# Reading a Binder Interface, One Mutation at a Time

The surface to cover is a shallow, mixed patch. One long helix offers greasy side chains at one end and small ones at the other. Beside it lie a loop rich in proline and tyrosine and a stretch carrying two histidines. The target is a 3'-5' exonuclease from Gammaproteobacteria, an enzyme of the kind that trims nucleic acids from the 3' end. The binder is a 65-residue bundle of three helices.

All structures here are computed, and every claim about binding comes from a structure prediction model, not from an experiment at the bench.

Target sequence: MAVDLETSSLSTADGEILSAGWVALDNQQILLHTAQHHLIAAENSVGQSAAIHHLRDCDLLAGKHTQTLLEALLEAAQGRVLLFHNASLDMAFLNQLCQNLCGTDLLLPYEDTLVNEKQKLTHQGKVIAQGDLTLAECRNRYHLPYYAGHNALNDALATAELYAAQQSHARSNT

Starting design: MSRFRRYLAKLGPEELTQTIEFVKNRFILLRDAYAEVKSEAPGDTERLAQLQDFIDAAAEHVREI

Backbone model:
């Protein structure tokens, strides 16, 4: 299942998850009926309860939205391996979320299209320059088009297509 | 009703318009990529088959809007 997060920061210390998107694939086929997009907007103020509990309204709202996100992700991920492009940031945020809500890391299996591409280029004896492993640049090597208007679902779709292309190319070279 | 159709029903007017434009543009962009590969590397039948699978999936999305 391809997953992408949009965050307010590159650091979990002061960053928040703003949205999440995912789509499943089986045998390199993208299952578009599984596509989900979760917006974690801080639009709702719960202003009067914060004075009673010494909690900020945004902290309470973020807790409810992030719990709903984690539950939806875990349900959608049943029987599936997670898939990211450059998993380190997204997994850091998901692990922080899971620690805060469940007291443990996410502990789900995952693959990374950046790692797959890096391994392929290294096996071909190519030197990897800065920017060669971006989602757009990896996709370009497989003749996949650039998708404008980035959101988490669009980038999850782009990651899923890249993964399918990587797996097909690997079979052709074996 | 498909889950994608239910997702569309939850969107505000601006987000719905942007999502419809993305679904249509993805379909067009994948067809253009197929045509480019067919012109420049017609013997790359595995690439062409893969792009056709992506086009078919994108066309299914277009039918739902």
């Amino acid at each position: 299942m391809a997953v992408d997060l949009e965050t307010s920061s590159l650091s979990t210390a002061d960053g928040e998850i703003l949205s999440a998107g995912w789509v499943a694939l089986d045998n390199q086929q993208i299952l578009l009926h599984t596509a989900q997009h979760h917006l974690i907007a801080a639009e709702n103020s719960v202003g009067q309860s914060a004075a009673i509990h010494h909690l900020r309204d945004c902290d309470l709202l973020a807790g409810k939205h992030t719990q709903t996100l984690l539950e939806a992700l875990l349900e959608a991920a049943q029987g599936r391996v997670l898939l990211f492009h450059n998993a380190s940031l997204d997994m850091a945020f998901l692990n922080q979320l899971c620690q805060n809500l469940c007291g443990t890391d996410l502990l789900l299996p995952y693959e990374d299209t950046l790692v797959n591409e890096k391994q392929k280029l290294t096996h071909q004896g190519k030197v990897i320059a800065q920017g060669d492993l971006t989602l757009a640049e990896c996709r370009n090597r497989y003749h996949l088009p650039y998708y404008a208007g980035h959101n988490a679902l669009n980038d999850a779709l782009a990651t899923a297509e890249l993964y399918a292309a990587q797996q097909s190319h690997a079979r052709s070279n074996t | 009703m498909s889950r994608f159709r239910r997702y569309l029903a939850k969107l505000g007017p601006e987000e719905l318009t942007q999502t419809i434009e993305f679904v249509k543009n993805r379909f067009i962009l994948l067809r253009d990529a197929y045509a480019e590969v067919k012109s420049e590397a017609p013997g790359d039948t595995e690439r062409l088959a893969q792009l056709q699978d992506f086009i078919d999936a994108a066309a299914e999305h277009v039918r739902e809007i």

On the target, the long helix runs through Leu153, Leu157, Glu161, Ala164 and Ser168. The loop holds Pro145 and Tyr147, and the histidines are His33 and His37. Each design below mutates the best design so far. Try to guess each outcome before reading on.

## H61K

His61 sits in the binder's third helix. What happens when it becomes lysine?

Result: the design scores far below the starting design, which stays the best. His61 rests against the target's Leu32. With lysine, the model no longer settles on a reliable placement, so no new contacts can be read. A likely reason is that a charged side chain suits greasy Leu32 poorly.

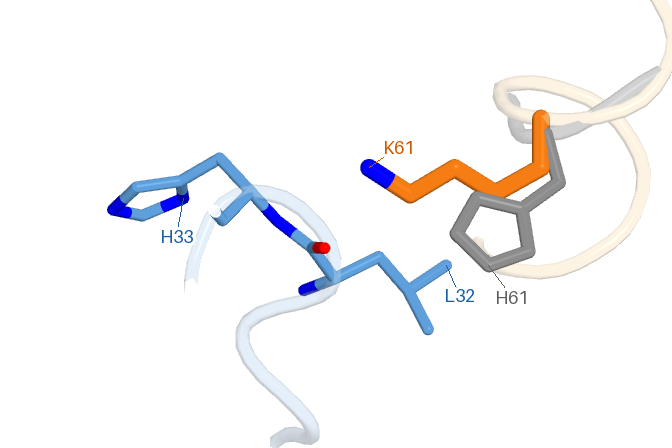
H61K in close-up, with the old side chain in gray, the new one in orange and the target's Leu32 and His33 in blue. Each close-up shows one of several predicted models, with close polar atoms joined by dashes; a bond that most other predictions lack is treated as absent in the text.

## R3G/F22M

Arg3 in the first helix becomes glycine, and Phe22 in the second becomes methionine. Does the pair help?

Result: the modelled interface improves, and this becomes the best design so far. Position 3 has only slight contact with the target's His33 before and after. Phe22 touches Tyr147, Asn154 and Leu157; Met22 touches Leu153 and Leu157 instead. The whole pose shifts, and the binder's Tyr7 gains a hydrogen bond to the backbone of the target's Ala35. The two mutations arrive together, so neither can claim the gain.

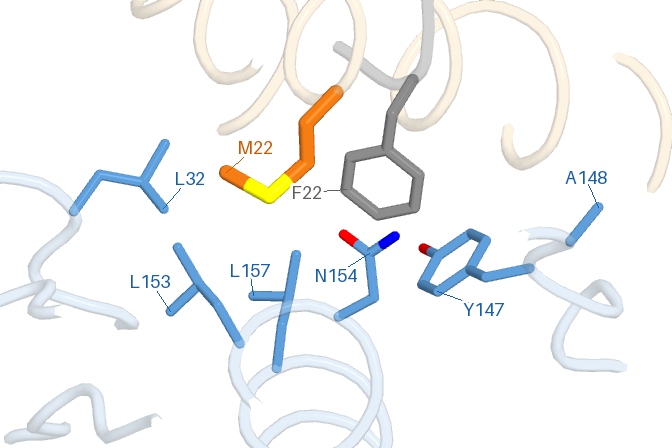
F22M beside the target's Leu153, Asn154, Leu157 and Tyr147.

## M22N

Now Met22 alone becomes asparagine. Is a polar side chain welcome here?

Result: predicted binding is weaker, and Met22 stays. Methionine lies against the target's Leu153 and Leu157, while asparagine makes only faint contact with Asn151 and Asn154. A hydrogen bond from the binder's Glu46 to the target's His169 also disappears. The smaller, polar side chain probably gives up greasy contact with the leucines.

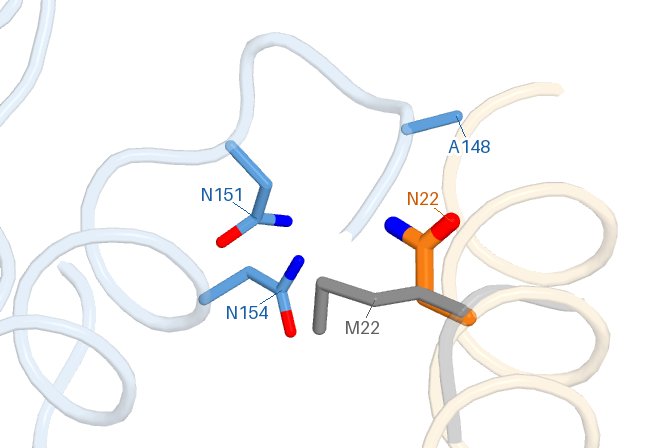
M22N near the target's Ala148, Asn151 and Asn154.

## Q50A

Gln50 faces the target from the third helix. Can it be trimmed to alanine?

Result: this is expected to be a much weaker binder, so Gln50 is kept. Glutamine covers the target's Ala165; with alanine, the model finds no pose it can trust. The loss of side-chain size may matter, since this is the only mutation in the design.

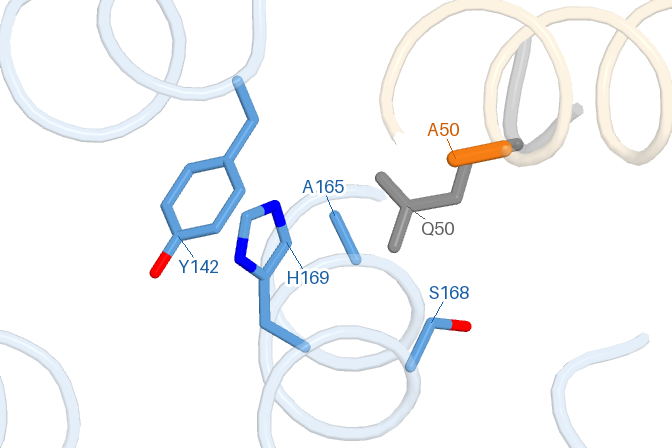
Q50A near the target's Tyr142, Ala165, Ser168 and His169.

## A33E/Q50R/F54I

Three mutations come together: Ala33 in the second helix becomes glutamate, while Gln50 and Phe54 in the third become arginine and isoleucine. What is the combined effect?

Result: the design scores far below the best so far, and none of the three is carried forward. Ala33 lightly meets the target's His143 and Pro145, Gln50 covers Ala165, and Phe54 sits among Leu144, Glu161 and Ala164. The new complex has no dependable placement. Losing the aromatic ring of Phe54 may contribute, but the blame cannot be divided.

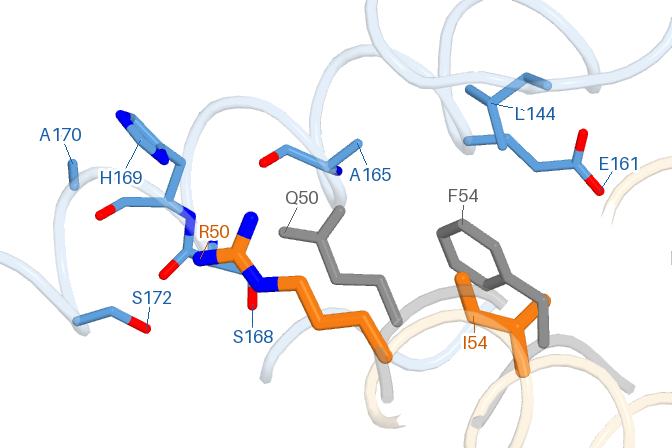
F54I and Q50R near the target's Leu144, Glu161, Ala165 and Ser168.

## G3E

Gly3 in the first helix becomes glutamate, with nothing else altered. Does a side chain here pay off?

Result: the mutation is expected to enhance affinity by a large margin, and it gives the new best design. Glycine only grazes the target's His33; glutamate lies against it and forms a hydrogen bond. Elsewhere, the binder's Met22 now also reaches Leu32. Glycine has no side chain to offer, so the new polar contact with histidine is a plausible source of the gain.

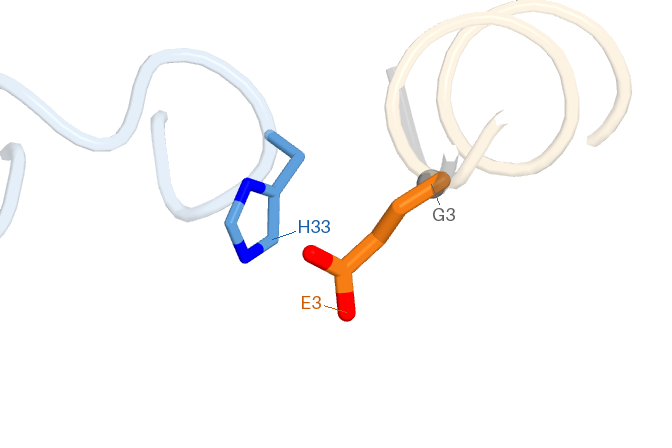
G3E beside the target's His33.

## F4R/M22A/F54M

Phe4 becomes arginine, Met22 alanine and Phe54 methionine, one mutation in each helix. Can the interface absorb all three?

Result: the modelled interface deteriorates badly, and the best design stands. Phe4 covers the target's Leu32 and His33, Met22 touches Leu32, Leu153 and Leu157, and Phe54 meets Leu144, Glu161 and Ala164. No trustworthy pose replaces these contacts. Swapping greasy Phe4 for a charged residue may hurt, though the bundle does not isolate it.

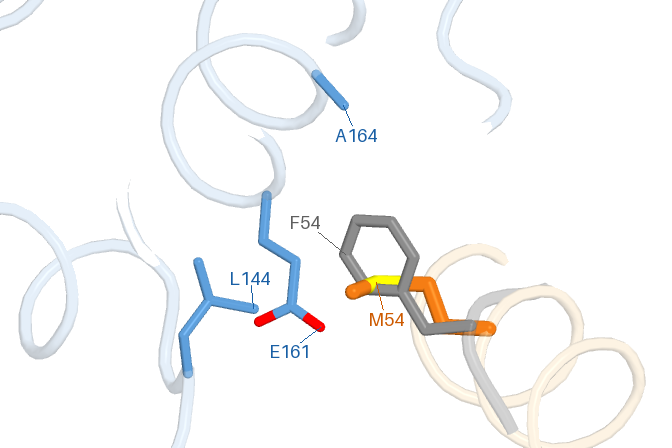
F54M near the target's Leu144, Glu161 and Ala164.

## Y7H/L29I

Tyr7 in the first helix becomes histidine, and Leu29 in the second becomes isoleucine. Are these gentle swaps tolerated?

Result: predicted binding is far weaker, and both original residues stay. Yet much of the contact survives. Tyr7 touches the target's His33 and Ala35 and hydrogen-bonds to the backbone of Ala35; His7 still touches His33 and hydrogen-bonds to the backbone of both. Position 29 keeps Pro145 and Tyr147. Met22 loses Leu32, but the contacts do not really explain so large a drop.

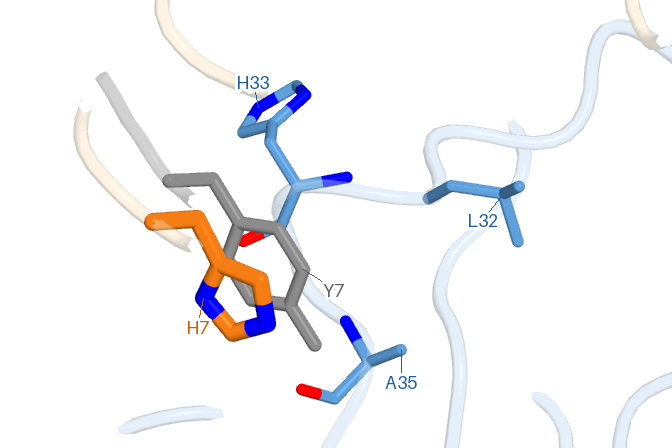
Y7H near the target's Leu32, His33 and Ala35.

## E3M/R26K/F54V

Glu3 becomes methionine, Arg26 in the second helix lysine, and Phe54 valine. How does this set fare?

Result: it scores far below the best design so far and is dropped. Glu3 hydrogen-bonds to the target's His33, Arg26 forms a salt bridge with Glu161 while touching Tyr147 and Leu157, and Phe54 fills its place by Leu144. The model gives no firm pose for the new set. Methionine cannot replace the charge of Glu3, which may be part of the problem; the shares remain unknown.

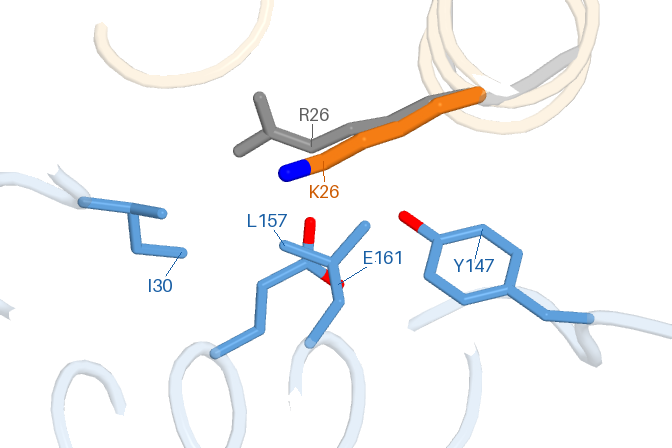
R26K near the target's Ile30, Tyr147, Leu157 and Glu161.

## R47S/Q50F

In the third helix, Arg47 becomes serine and Gln50 becomes phenylalanine. Does a smaller neighbor plus a larger one change the balance?

Result: predicted binding is about level, so the best design stays as it was. Arg47 covers the target's Tyr142 and His143, whereas Ser47 makes only weak contact with His143 and His169. Phe50 keeps Ala165 and adds Tyr142 and His169. Met22 loses Leu32. The larger aromatic side chain may offset contact lost elsewhere.

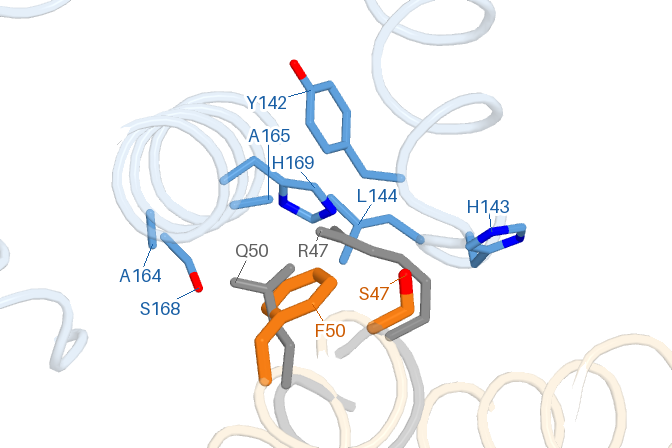
Q50F and R47S near the target's Tyr142, His143, Ala165 and His169.

## E3R/F4L/L30S

Glu3 becomes arginine, Phe4 leucine, and Leu30 in the second helix serine. What does the model make of it?

Result: this is expected to be a much weaker binder, and nothing is carried forward. Glu3 and Phe4 both engage the target's His33, Phe4 also covers Leu32, and Leu30 rests on Pro145. No reliable pose remains. Reversing the charge at position 3 is one possible cause among three.

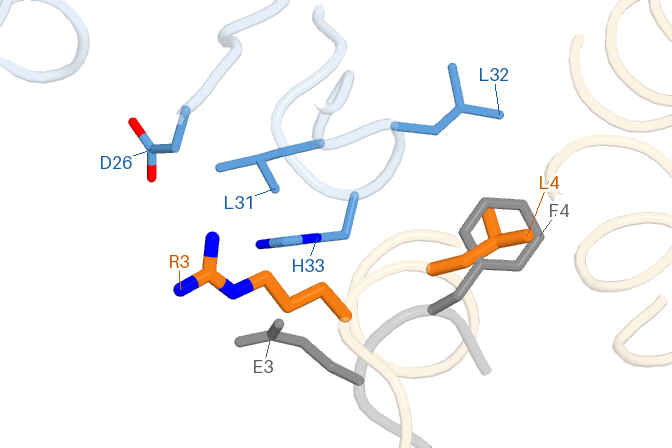
E3R and F4L near the target's Asp26, Leu31, Leu32 and His33.

## T19I/M22L/Q50F

Thr19 and Met22 in the second helix become isoleucine and leucine, and Gln50 becomes phenylalanine. Is more greasy surface useful?

Result: the modelled interface improves, and this is the new best design. Ile19 gains faint contact with the target's Ala35 and Leu153, where Thr19 had no steady partner. Leu22 keeps Leu32, Leu153 and Leu157. Phe50 reaches Ala164, Ala165 and Ser168, beyond Gln50's Ala165. The binder's Gln18 also gains a hydrogen bond to His37. Added greasy contact plausibly helps, but the credit is shared.

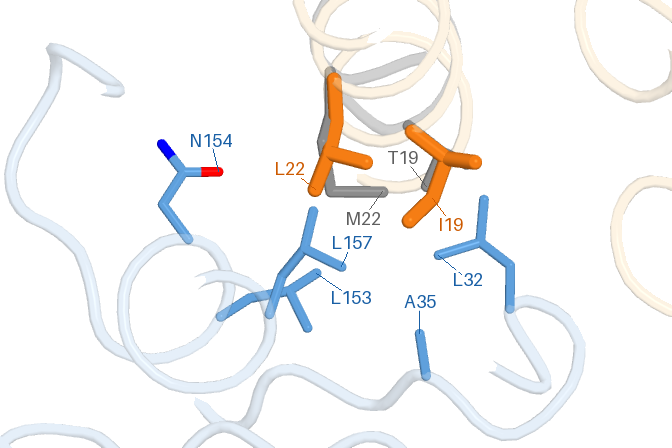
M22L and T19I near the target's Leu32, Ala35, Leu153 and Leu157.

## Y7E/E46T

Tyr7 becomes glutamate, and Glu46 in the third helix becomes threonine. Can the interface do without the originals?

Result: the design scores far below the best so far, so both originals stay. Glu7 still touches the target's His33 but loses Ala35, including the hydrogen bond to its backbone. Thr46 has no steady partner, where Glu46 hydrogen-bonds to Ser172. Replacing an aromatic ring with a charge may be costly, though the pair leaves this open.

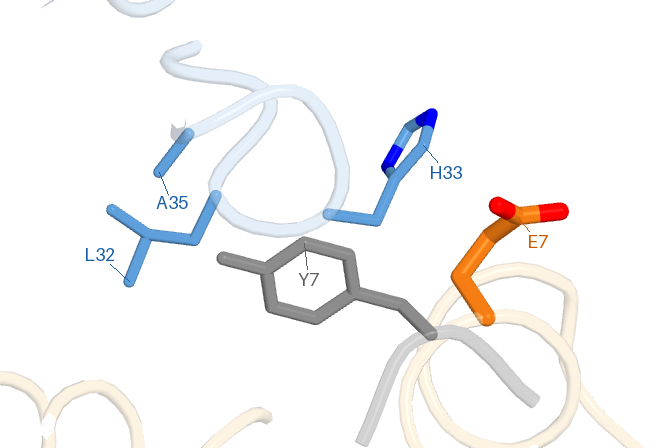
Y7E near the target's Leu32, His33 and Ala35.

## E46L/F50M

Glu46 becomes leucine and Phe50 methionine. Does the third helix accept these alternatives?

Result: predicted binding is essentially unchanged, and the best design is kept. Leu46 replaces a hydrogen bond to the target's Ser172 with simple contact. Met50 touches Leu144 and Ala165, while Phe50 covers Ala164, Ala165 and Ser168. Both new side chains are sizeable and greasy, which may be enough to hold the level.

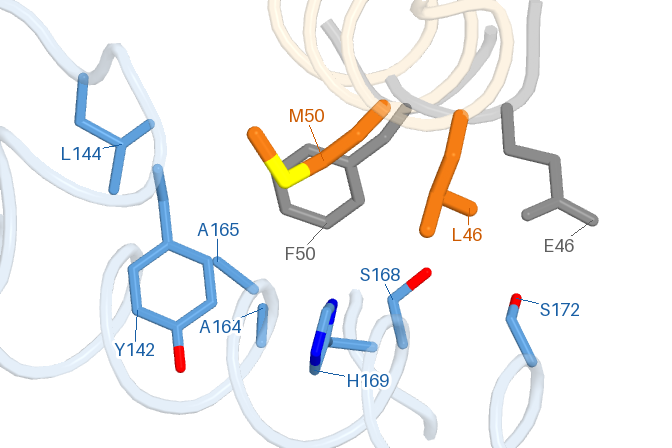
F50M and E46L near the target's Leu144, Ala165, Ser168 and Ser172.

## Y7K/L29D

Tyr7 becomes lysine and Leu29 becomes aspartate. How do two charges fare?

Result: the pair is expected to reduce affinity sharply, and it is not adopted. Tyr7 holds the target's His33 and Ala35, and Leu29 covers Pro145 and Tyr147. The model offers no pose worth reading for the replacements. Charge in place of aromatic and greasy surface is a likely cost, not divisible between the two.

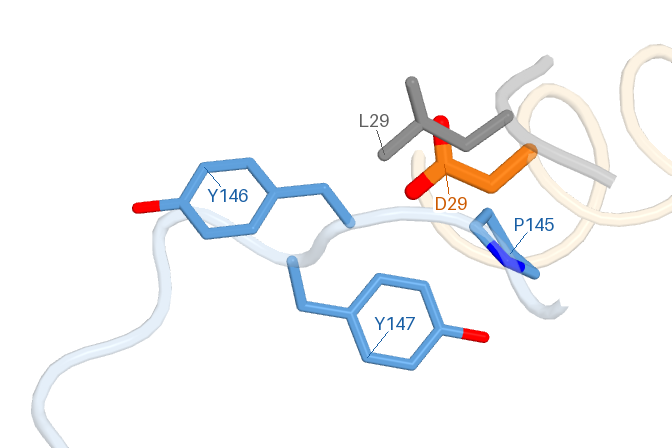
L29D near the target's Pro145, Tyr146 and Tyr147.

## Y7F/F54M

Tyr7 becomes phenylalanine, losing only its hydroxyl, and Phe54 becomes methionine. Is either detail essential?

Result: the design scores neither clearly above nor below the best, which remains in place. Phe7 still touches the target's His33 and Ala35 but lacks the hydrogen bond to Ala35's backbone. Met54 keeps Leu144 and Glu161 and loses Ala164. The retained greasy contact may compensate for what is lost.

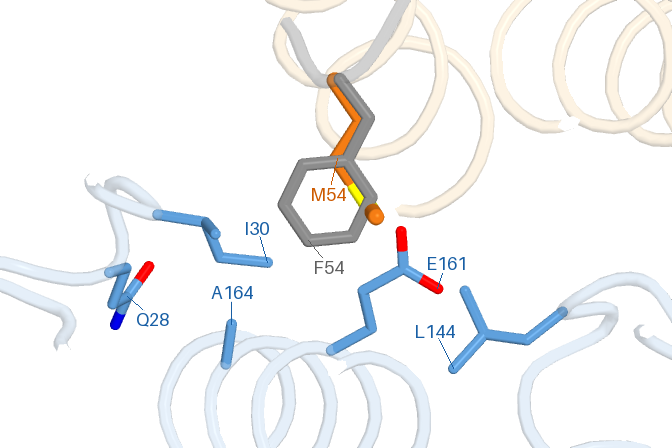
F54M near the target's Gln28, Ile30, Leu144, Glu161 and Ala164.

## F4Y/L30K

Phe4 gains a hydroxyl as tyrosine, and Leu30 becomes lysine. Does the interface take them?

Result: predicted binding is far weaker, and both mutations are left out. Phe4 covers the target's Leu32 and His33, and Leu30 rests on Pro145. No settled pose follows. Putting a charge where leucine meets proline may be harmful, but F4Y is not tested alone.

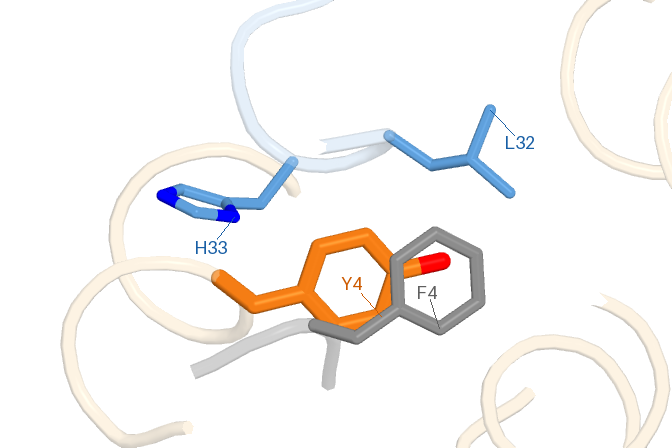
F4Y near the target's Leu32 and His33.

## The best design overall

The best design is the one that introduced T19I/M22L/Q50F. Against the starting design it carries R3E/T19I/F22L/Q50F, and its predicted binding is far stronger.

Final design: MSEFRRYLAKLGPEELTQIIELVKNRFILLRDAYAEVKSEAPGDTERLAFLQDFIDAAAEHVREI

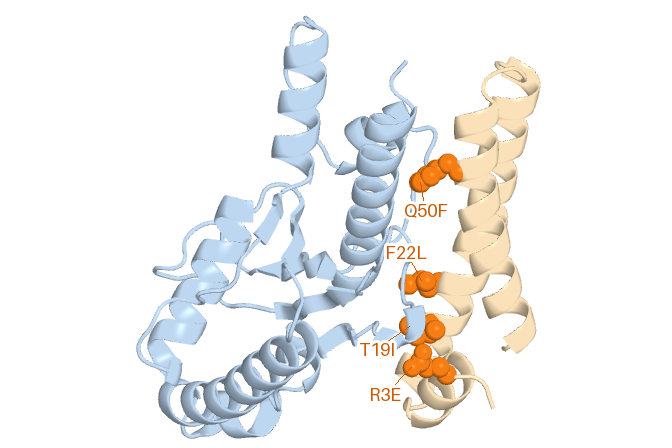
The whole final complex, with the target in pale blue, the binder in pale orange and the side chains that differ from the start as orange spheres.

## What this target wants from a binder

The predictions favor a greasy core with a few well-placed polar contacts. At position 3, glutamate is the clearest lesson: tested alone against glycine, it brings a large predicted gain beside the target's His33. Methionine and arginine there appear only in failing groups.

Position 22 favors a greasy side chain against Leu153 and Leu157. Methionine and leucine both serve, while asparagine alone is worse. Position 50 wants size: alanine alone is much worse, whereas phenylalanine and methionine appear in designs that hold level or improve. Position 61 favors histidine over lysine beside Leu32.

Other lessons carry more doubt, because their mutations came in groups. Phe4, Leu29 and Leu30 are best left as they are, since every design that alters them is predicted to be far weaker. Position 7 seems to want an aromatic ring: phenylalanine holds level in its pair, while histidine, glutamate and lysine sit in much weaker ones. Position 54 accepts methionine in one pair, so phenylalanine is not strictly required. Glu46 can give way to leucine in a level pair, and Arg26 is worth keeping for its salt bridge with Glu161.

Above all, avoid placing charge against the target's leucines and proline, and avoid shrinking the side chains that cover its long helix.